Client: Which surface does this minibinder cover on its target, a GyrI-like domain-containing protein from a Holophagales bacterium?

Target: MTEISIVTVEEKPLLAARTSATFTEVPAKLLPLMERVGAFVREHGVEGAGQDVWFYREVSGDRMEVDVGVQVPASTQAAEGLVRSATPAGRCAHAVLHGDYSEIPGVHQAIHQWCAEQNLVLAGPCWELYGDWHDDPAKRRTDMYHLLA

Starting binder: SSKEEAEEVAEEVISRIRKLIKNFLEGKISKNRLLRNVDMYLEALIYMYNIEALQEQADEFIDELLEIIDDMDEEEAEELLKKFYSALQKILSQ

Consultant: Mainly through its second helix, it covers a helical stretch of the target from P27 to R42, strand residues D52, W54 and Y130, and the surroundings of Y101 and W133. All structures and outcomes here are computed, not measured.

Client: I'll name changes on the binder and their contacts on the target. The first trial is L35W/R36K. L35 rests on W133; R36 pairs with D52 and touches Y101 and W133.

Consultant: Computed binding drops sharply. No reliable complex emerges, so any explanation, such as tryptophan crowding W133, is a guess.

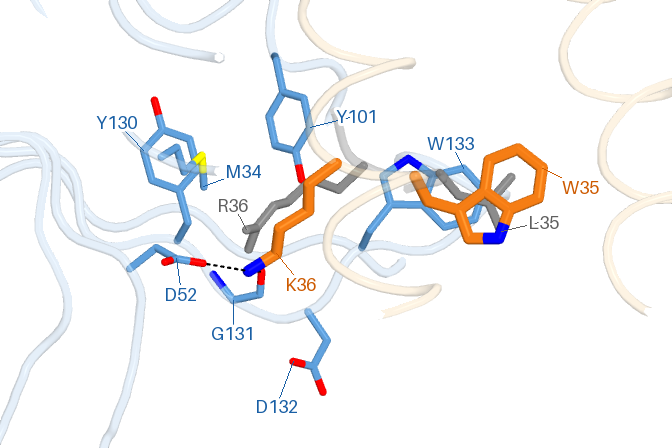
L35W/R36K near target D52 and W133, with old side chains gray, new ones orange and target residues blue. Only one of the repeated predictions is pictured each time, with dashes for its possible hydrogen bonds; some don't hold up in repeat predictions, and the text doesn't count them.

Client: What about L35M/N37Y? L35 lies against W133, while N37 only grazes L31, M34 and E35.

Consultant: The pair is predicted to be helpful and becomes the baseline. Methionine keeps the W133 contact, and tyrosine settles against target M34 and E35. Its ring may fill underused space, though either change could be responsible.

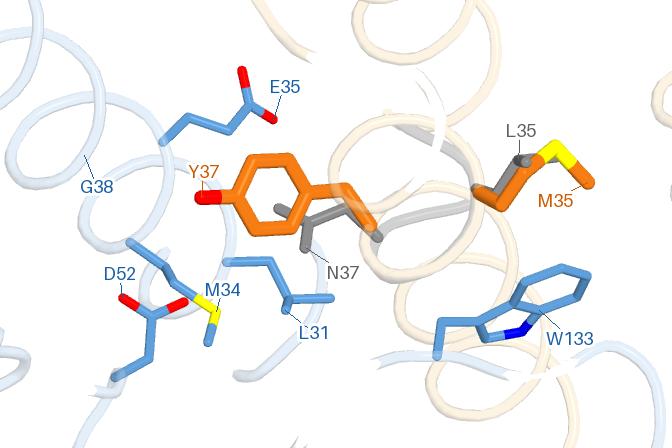
L35M/N37Y with target M34, E35 and W133.

Client: Next is E43D/L66I. E43 hydrogen-bonds to the Y101 and S102 backbone and pairs with R140, close to acidic D100. L66 touches W133 and D135.

Consultant: This scores below the baseline. Isoleucine keeps both contacts, but the shorter aspartate loses those polar bonds while staying near D100, perhaps leaving repulsion uncompensated.

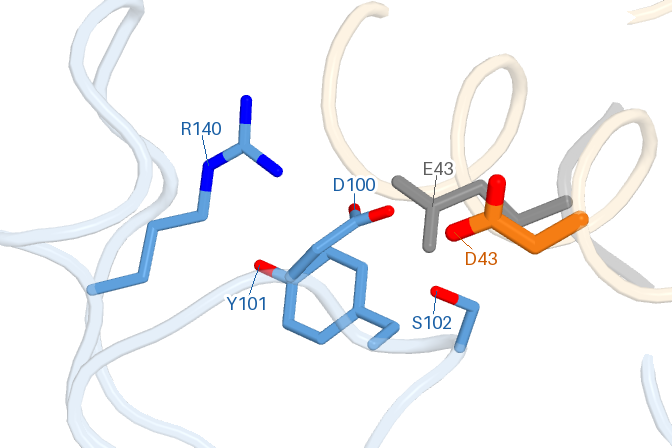
E43D with target D100, Y101, S102 and R140.

Client: And N32W/R36N/L66H? N32 hydrogen-bonds to the W133 backbone, R36 pairs with D52, and L66 meets W133 and D135.

Consultant: The predicted effect is strongly negative. All three still touch W133, and asparagine bonds to Y101 and G131, but the original hydrogen bond and salt bridge vanish. Those losses or the added bulk could contribute.

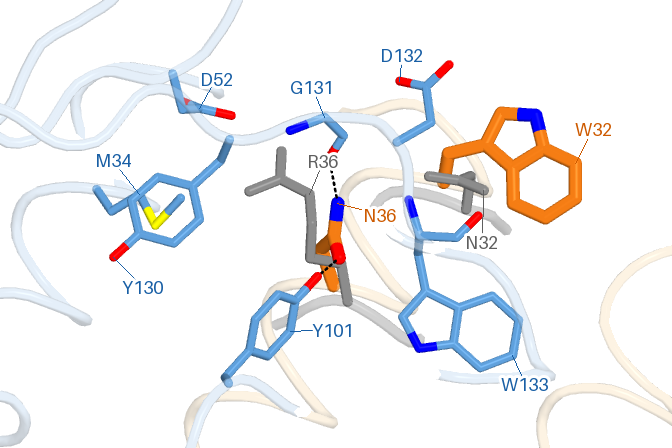
N32W/R36N with target D52, Y101, G131 and W133.

Client: Take E12V/R36K. E12 has no lasting contact; R36 reaches D52, Y101 and W133.

Consultant: Computed binding goes up, and both changes join the baseline. Valine meets target A28, plausibly extending the nonpolar interface. Lysine keeps D52 and W133 and bonds to the G131 backbone. Its success here casts suspicion on L35W in the first trial.

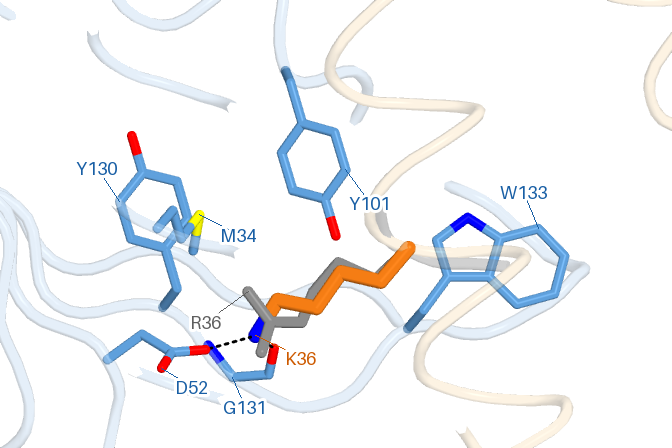
R36K with target D52, G131 and W133.

Client: How does Y37W/E43D/I62V fare? Y37 lies on M34 and E35, E43 bonds to S102, and I62 touches W133.

Consultant: It is predicted to be very harmful. Tryptophan adds a G38 contact, aspartate loses the S102 hydrogen bonds, and valine hardly reaches W133. The shortened side chains may fit less well, but blame cannot be separated.

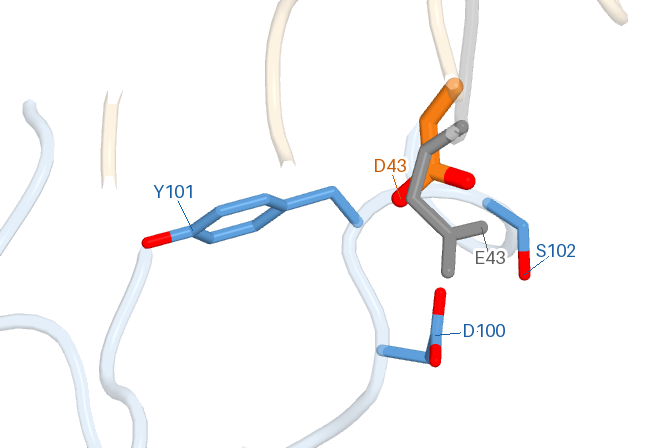
E43D with target D100, Y101 and S102.

Client: Then L20M/G27P/I29E? L20 rests on E35, while loop residues G27 and I29 brush R42.

Consultant: That scores far below the baseline, with no trustworthy binding arrangement. Replacing flexible glycine with rigid proline might distort the binder's loop.

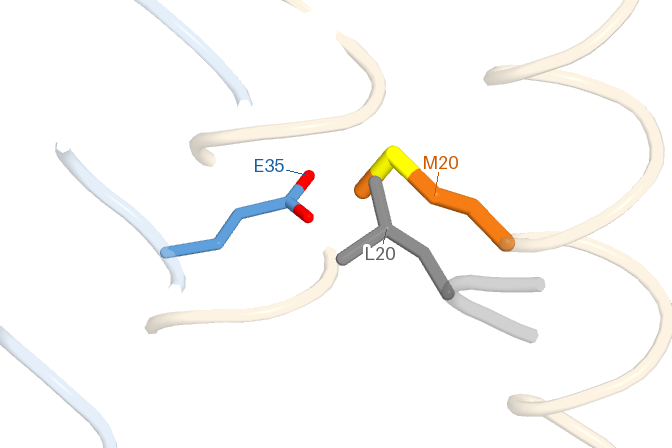
L20M with target E35.

Client: Consider M40L/E43V. M40 nestles among L31, M34, Y101 and Y130; E43 bonds to S102 near D100.

Consultant: The pair is predicted to be harmless but no better, so the baseline stays. Leucine keeps all but Y130, and valine touches Y101 and S102. Removing a charge near D100 may offset the lost contacts.

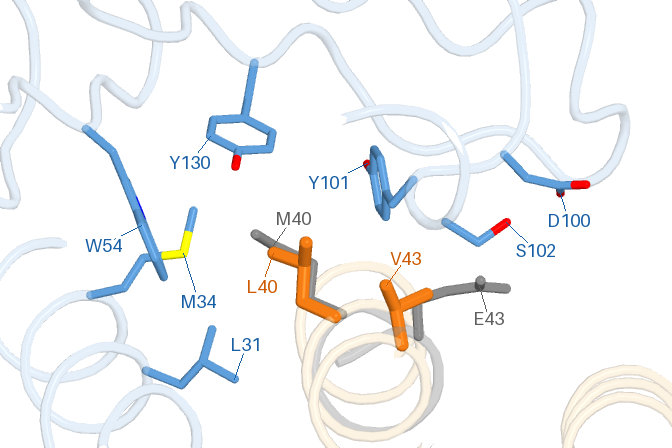
M40L/E43V with target L31, M34, Y101, S102 and Y130.

Client: What of R33Q/D39G? R33 pairs with D52. D39 touches Y101, hydrogen-bonds to W133 and pairs with R140.

Consultant: Computed binding goes down. Glutamine bonds to the G38 backbone instead, and glycine scarcely contacts Y101. Losing both salt bridges is a plausible cause, and glycine also tends to weaken helices.

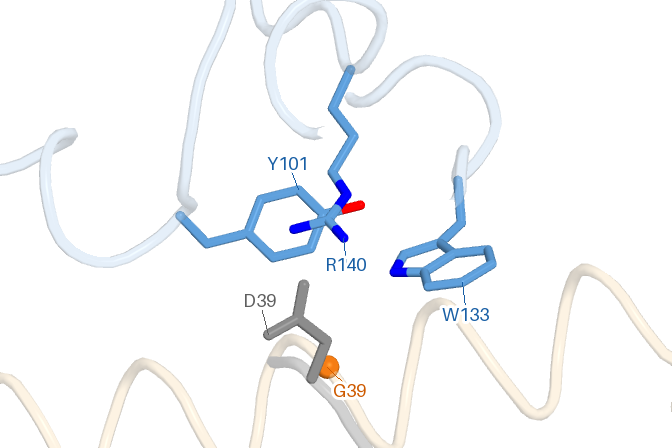
D39G with target Y101, W133 and R140.

Client: Suppose we combine Y37W/L66I. Y37 covers M34 and E35; L66 covers W133 and D135.

Consultant: The predicted effect is large and negative. Those contacts survive and tryptophan adds G38, so contacts don't explain it. Each change also appears in an earlier losing trial, but never alone.

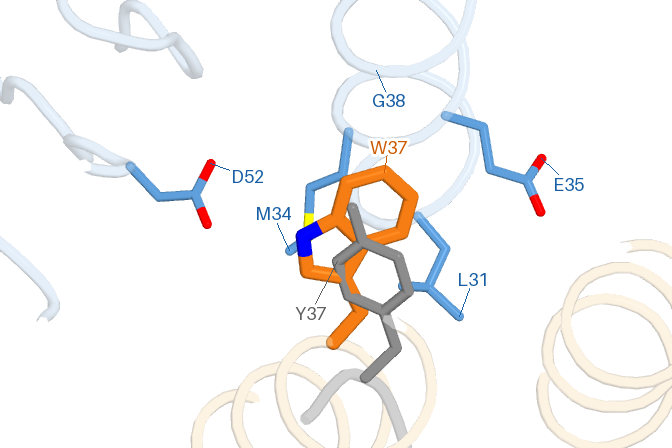
Y37W with target M34, E35 and G38.

Client: Now V9T/M48A/E64K. V9 skims P27, M48 lies on T24 and P27, and E64 has no regular partner.

Consultant: This scores above the baseline and replaces it. Threonine rests on P27, alanine keeps both contacts, and lysine stays clear of the target. Binder Y49 now reaches T24, so the smaller alanine may allow a closer approach, though its share is unknown.

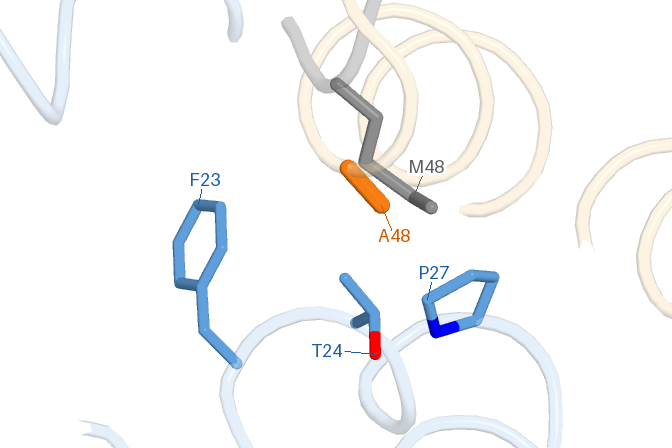
M48A with target F23, T24 and P27.

Client: How about I29T/Y41F? I29 grazes R42. Y41 spans P27, L31, P32 and E35, hydrogen-bonding to E35.

Consultant: Computed binding falls steeply. Threonine still grazes R42, but phenylalanine retains only L31. The missing hydroxyl may be what holds the ring in place.

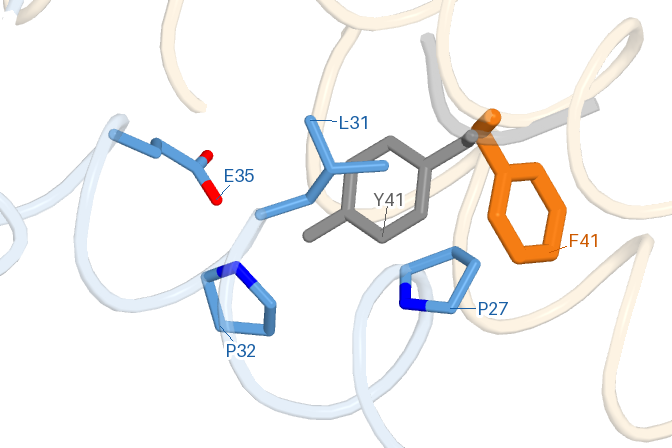
Y41F with target P27, L31, P32 and E35.

Client: And R33K/Y41E/L45V? R33 pairs with D52 near R42, Y41 spans P27 to E35, and L45 brushes P27.

Consultant: The set is predicted to be very harmful. Lysine keeps D52, valine loses contact, and glutamate touches only L31 while approaching acidic E35. Lost ring packing and repulsion are likely contributors.

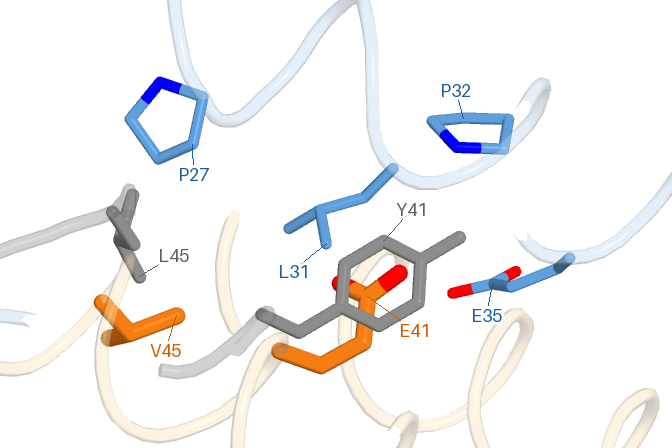
Y41E/L45V with target P27, L31, P32 and E35.

Client: Next, N32D/M35R. Both old residues touch W133, with N32 bonded to its backbone.

Consultant: It scores far below the baseline. Arginine keeps W133 and pairs with D135, but aspartate loses steady contact. A negative charge may be unwelcome on this loop, which carries target D132 and D135.

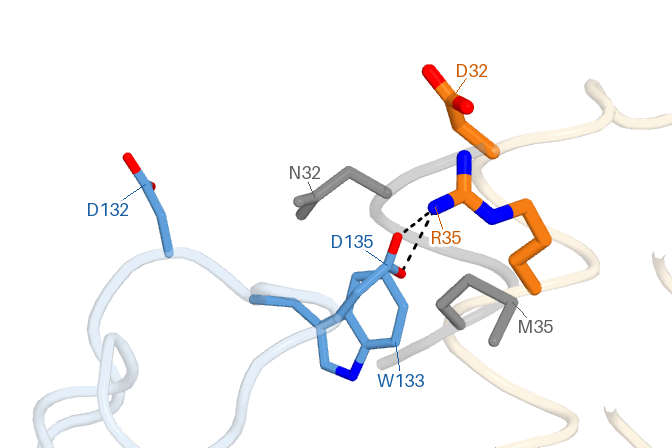
N32D/M35R with target D132, W133 and D135.

Client: What does V12Q/R16W do? V12 sits on A28; R16 touches P32 and pairs with E35.

Consultant: The predicted effect is negative. Glutamine loses A28, and tryptophan touches L31 and P32 but forms no salt bridge. The binder's first helix probably sits less securely.

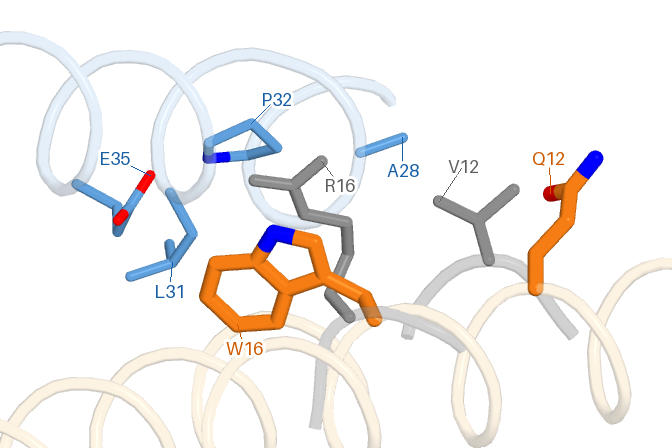
V12Q/R16W with target A28, L31, P32 and E35.

Client: Take N32L/K36Q. N32 bonds to the W133 backbone; K36 pairs with D52, bonds to G131 and touches W133.

Consultant: Computed binding is essentially unchanged, and the baseline stands. Both still touch W133, and glutamine bonds to G131 and Y101. These contacts may compensate, so neither the old W133 hydrogen bond nor this salt bridge seems essential.

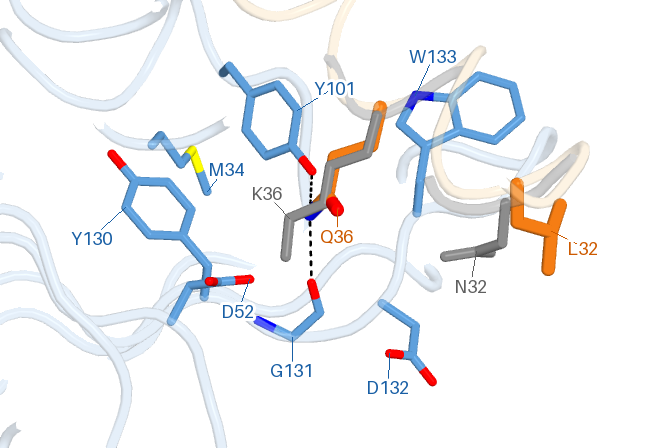
N32L/K36Q with target D52, Y101, G131 and W133.

Client: And E43A/A44Q? E43 now touches only Y101, and A44 touches P27.

Consultant: It scores about level, so neither change is kept. Alanine retains Y101, suggesting the charge is dispensable. Glutamine adds V26 and L31 without a net predicted gain.

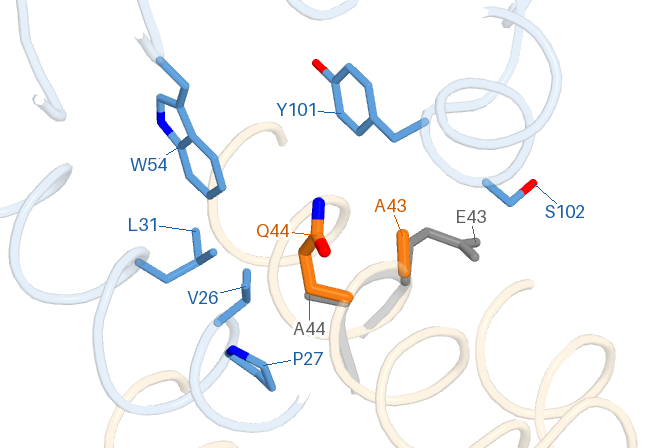
E43A/A44Q with target V26, P27, L31 and Y101.

Client: Which design comes out best?

Consultant: The one carrying V9T/E12V/L35M/R36K/N37Y/M48A/E64K. It has a confidently modelled interface and scores far above the start.

Final binder: SSKEEAEETAEVVISRIRKLIKNFLEGKISKNRLMKYVDMYLEALIYAYNIEALQEQADEFIDKLLEIIDDMDEEEAEELLKKFYSALQKILSQ

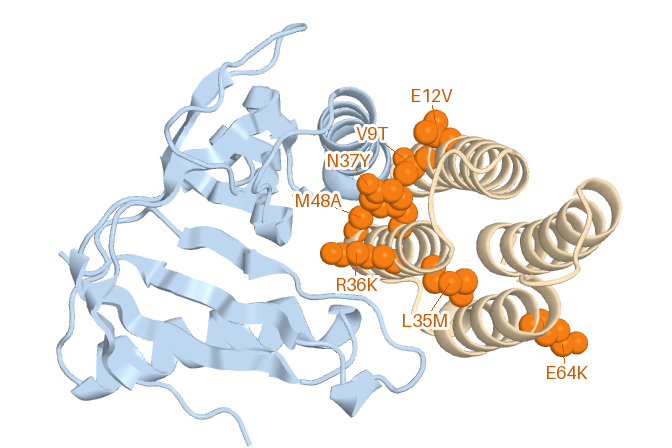
The final complex, with the target pale blue, the binder pale orange and the changed side chains as orange spheres.

Client: So what does this target want?

Consultant: The predictions favor tyrosines at binder positions 37 and 41 against the target's helical stretch, methionine or leucine at 40 in the nonpolar center, and small residues at 9, 12 and 48 near target T24, P27 and A28. Around target W133, they favor methionine at 35, asparagine or leucine at 32, and lysine or glutamine at 36. Binder R16, R33 and D39 supply salt bridges to target E35, D52 and R140.

They disfavor designs with tryptophan at binder 16, 32, 35 or 37, aspartate at 32 or 43, glycine at 39, proline at 27, or phenylalanine or glutamate at 41. Every trial combines changes, so each single preference remains an inference.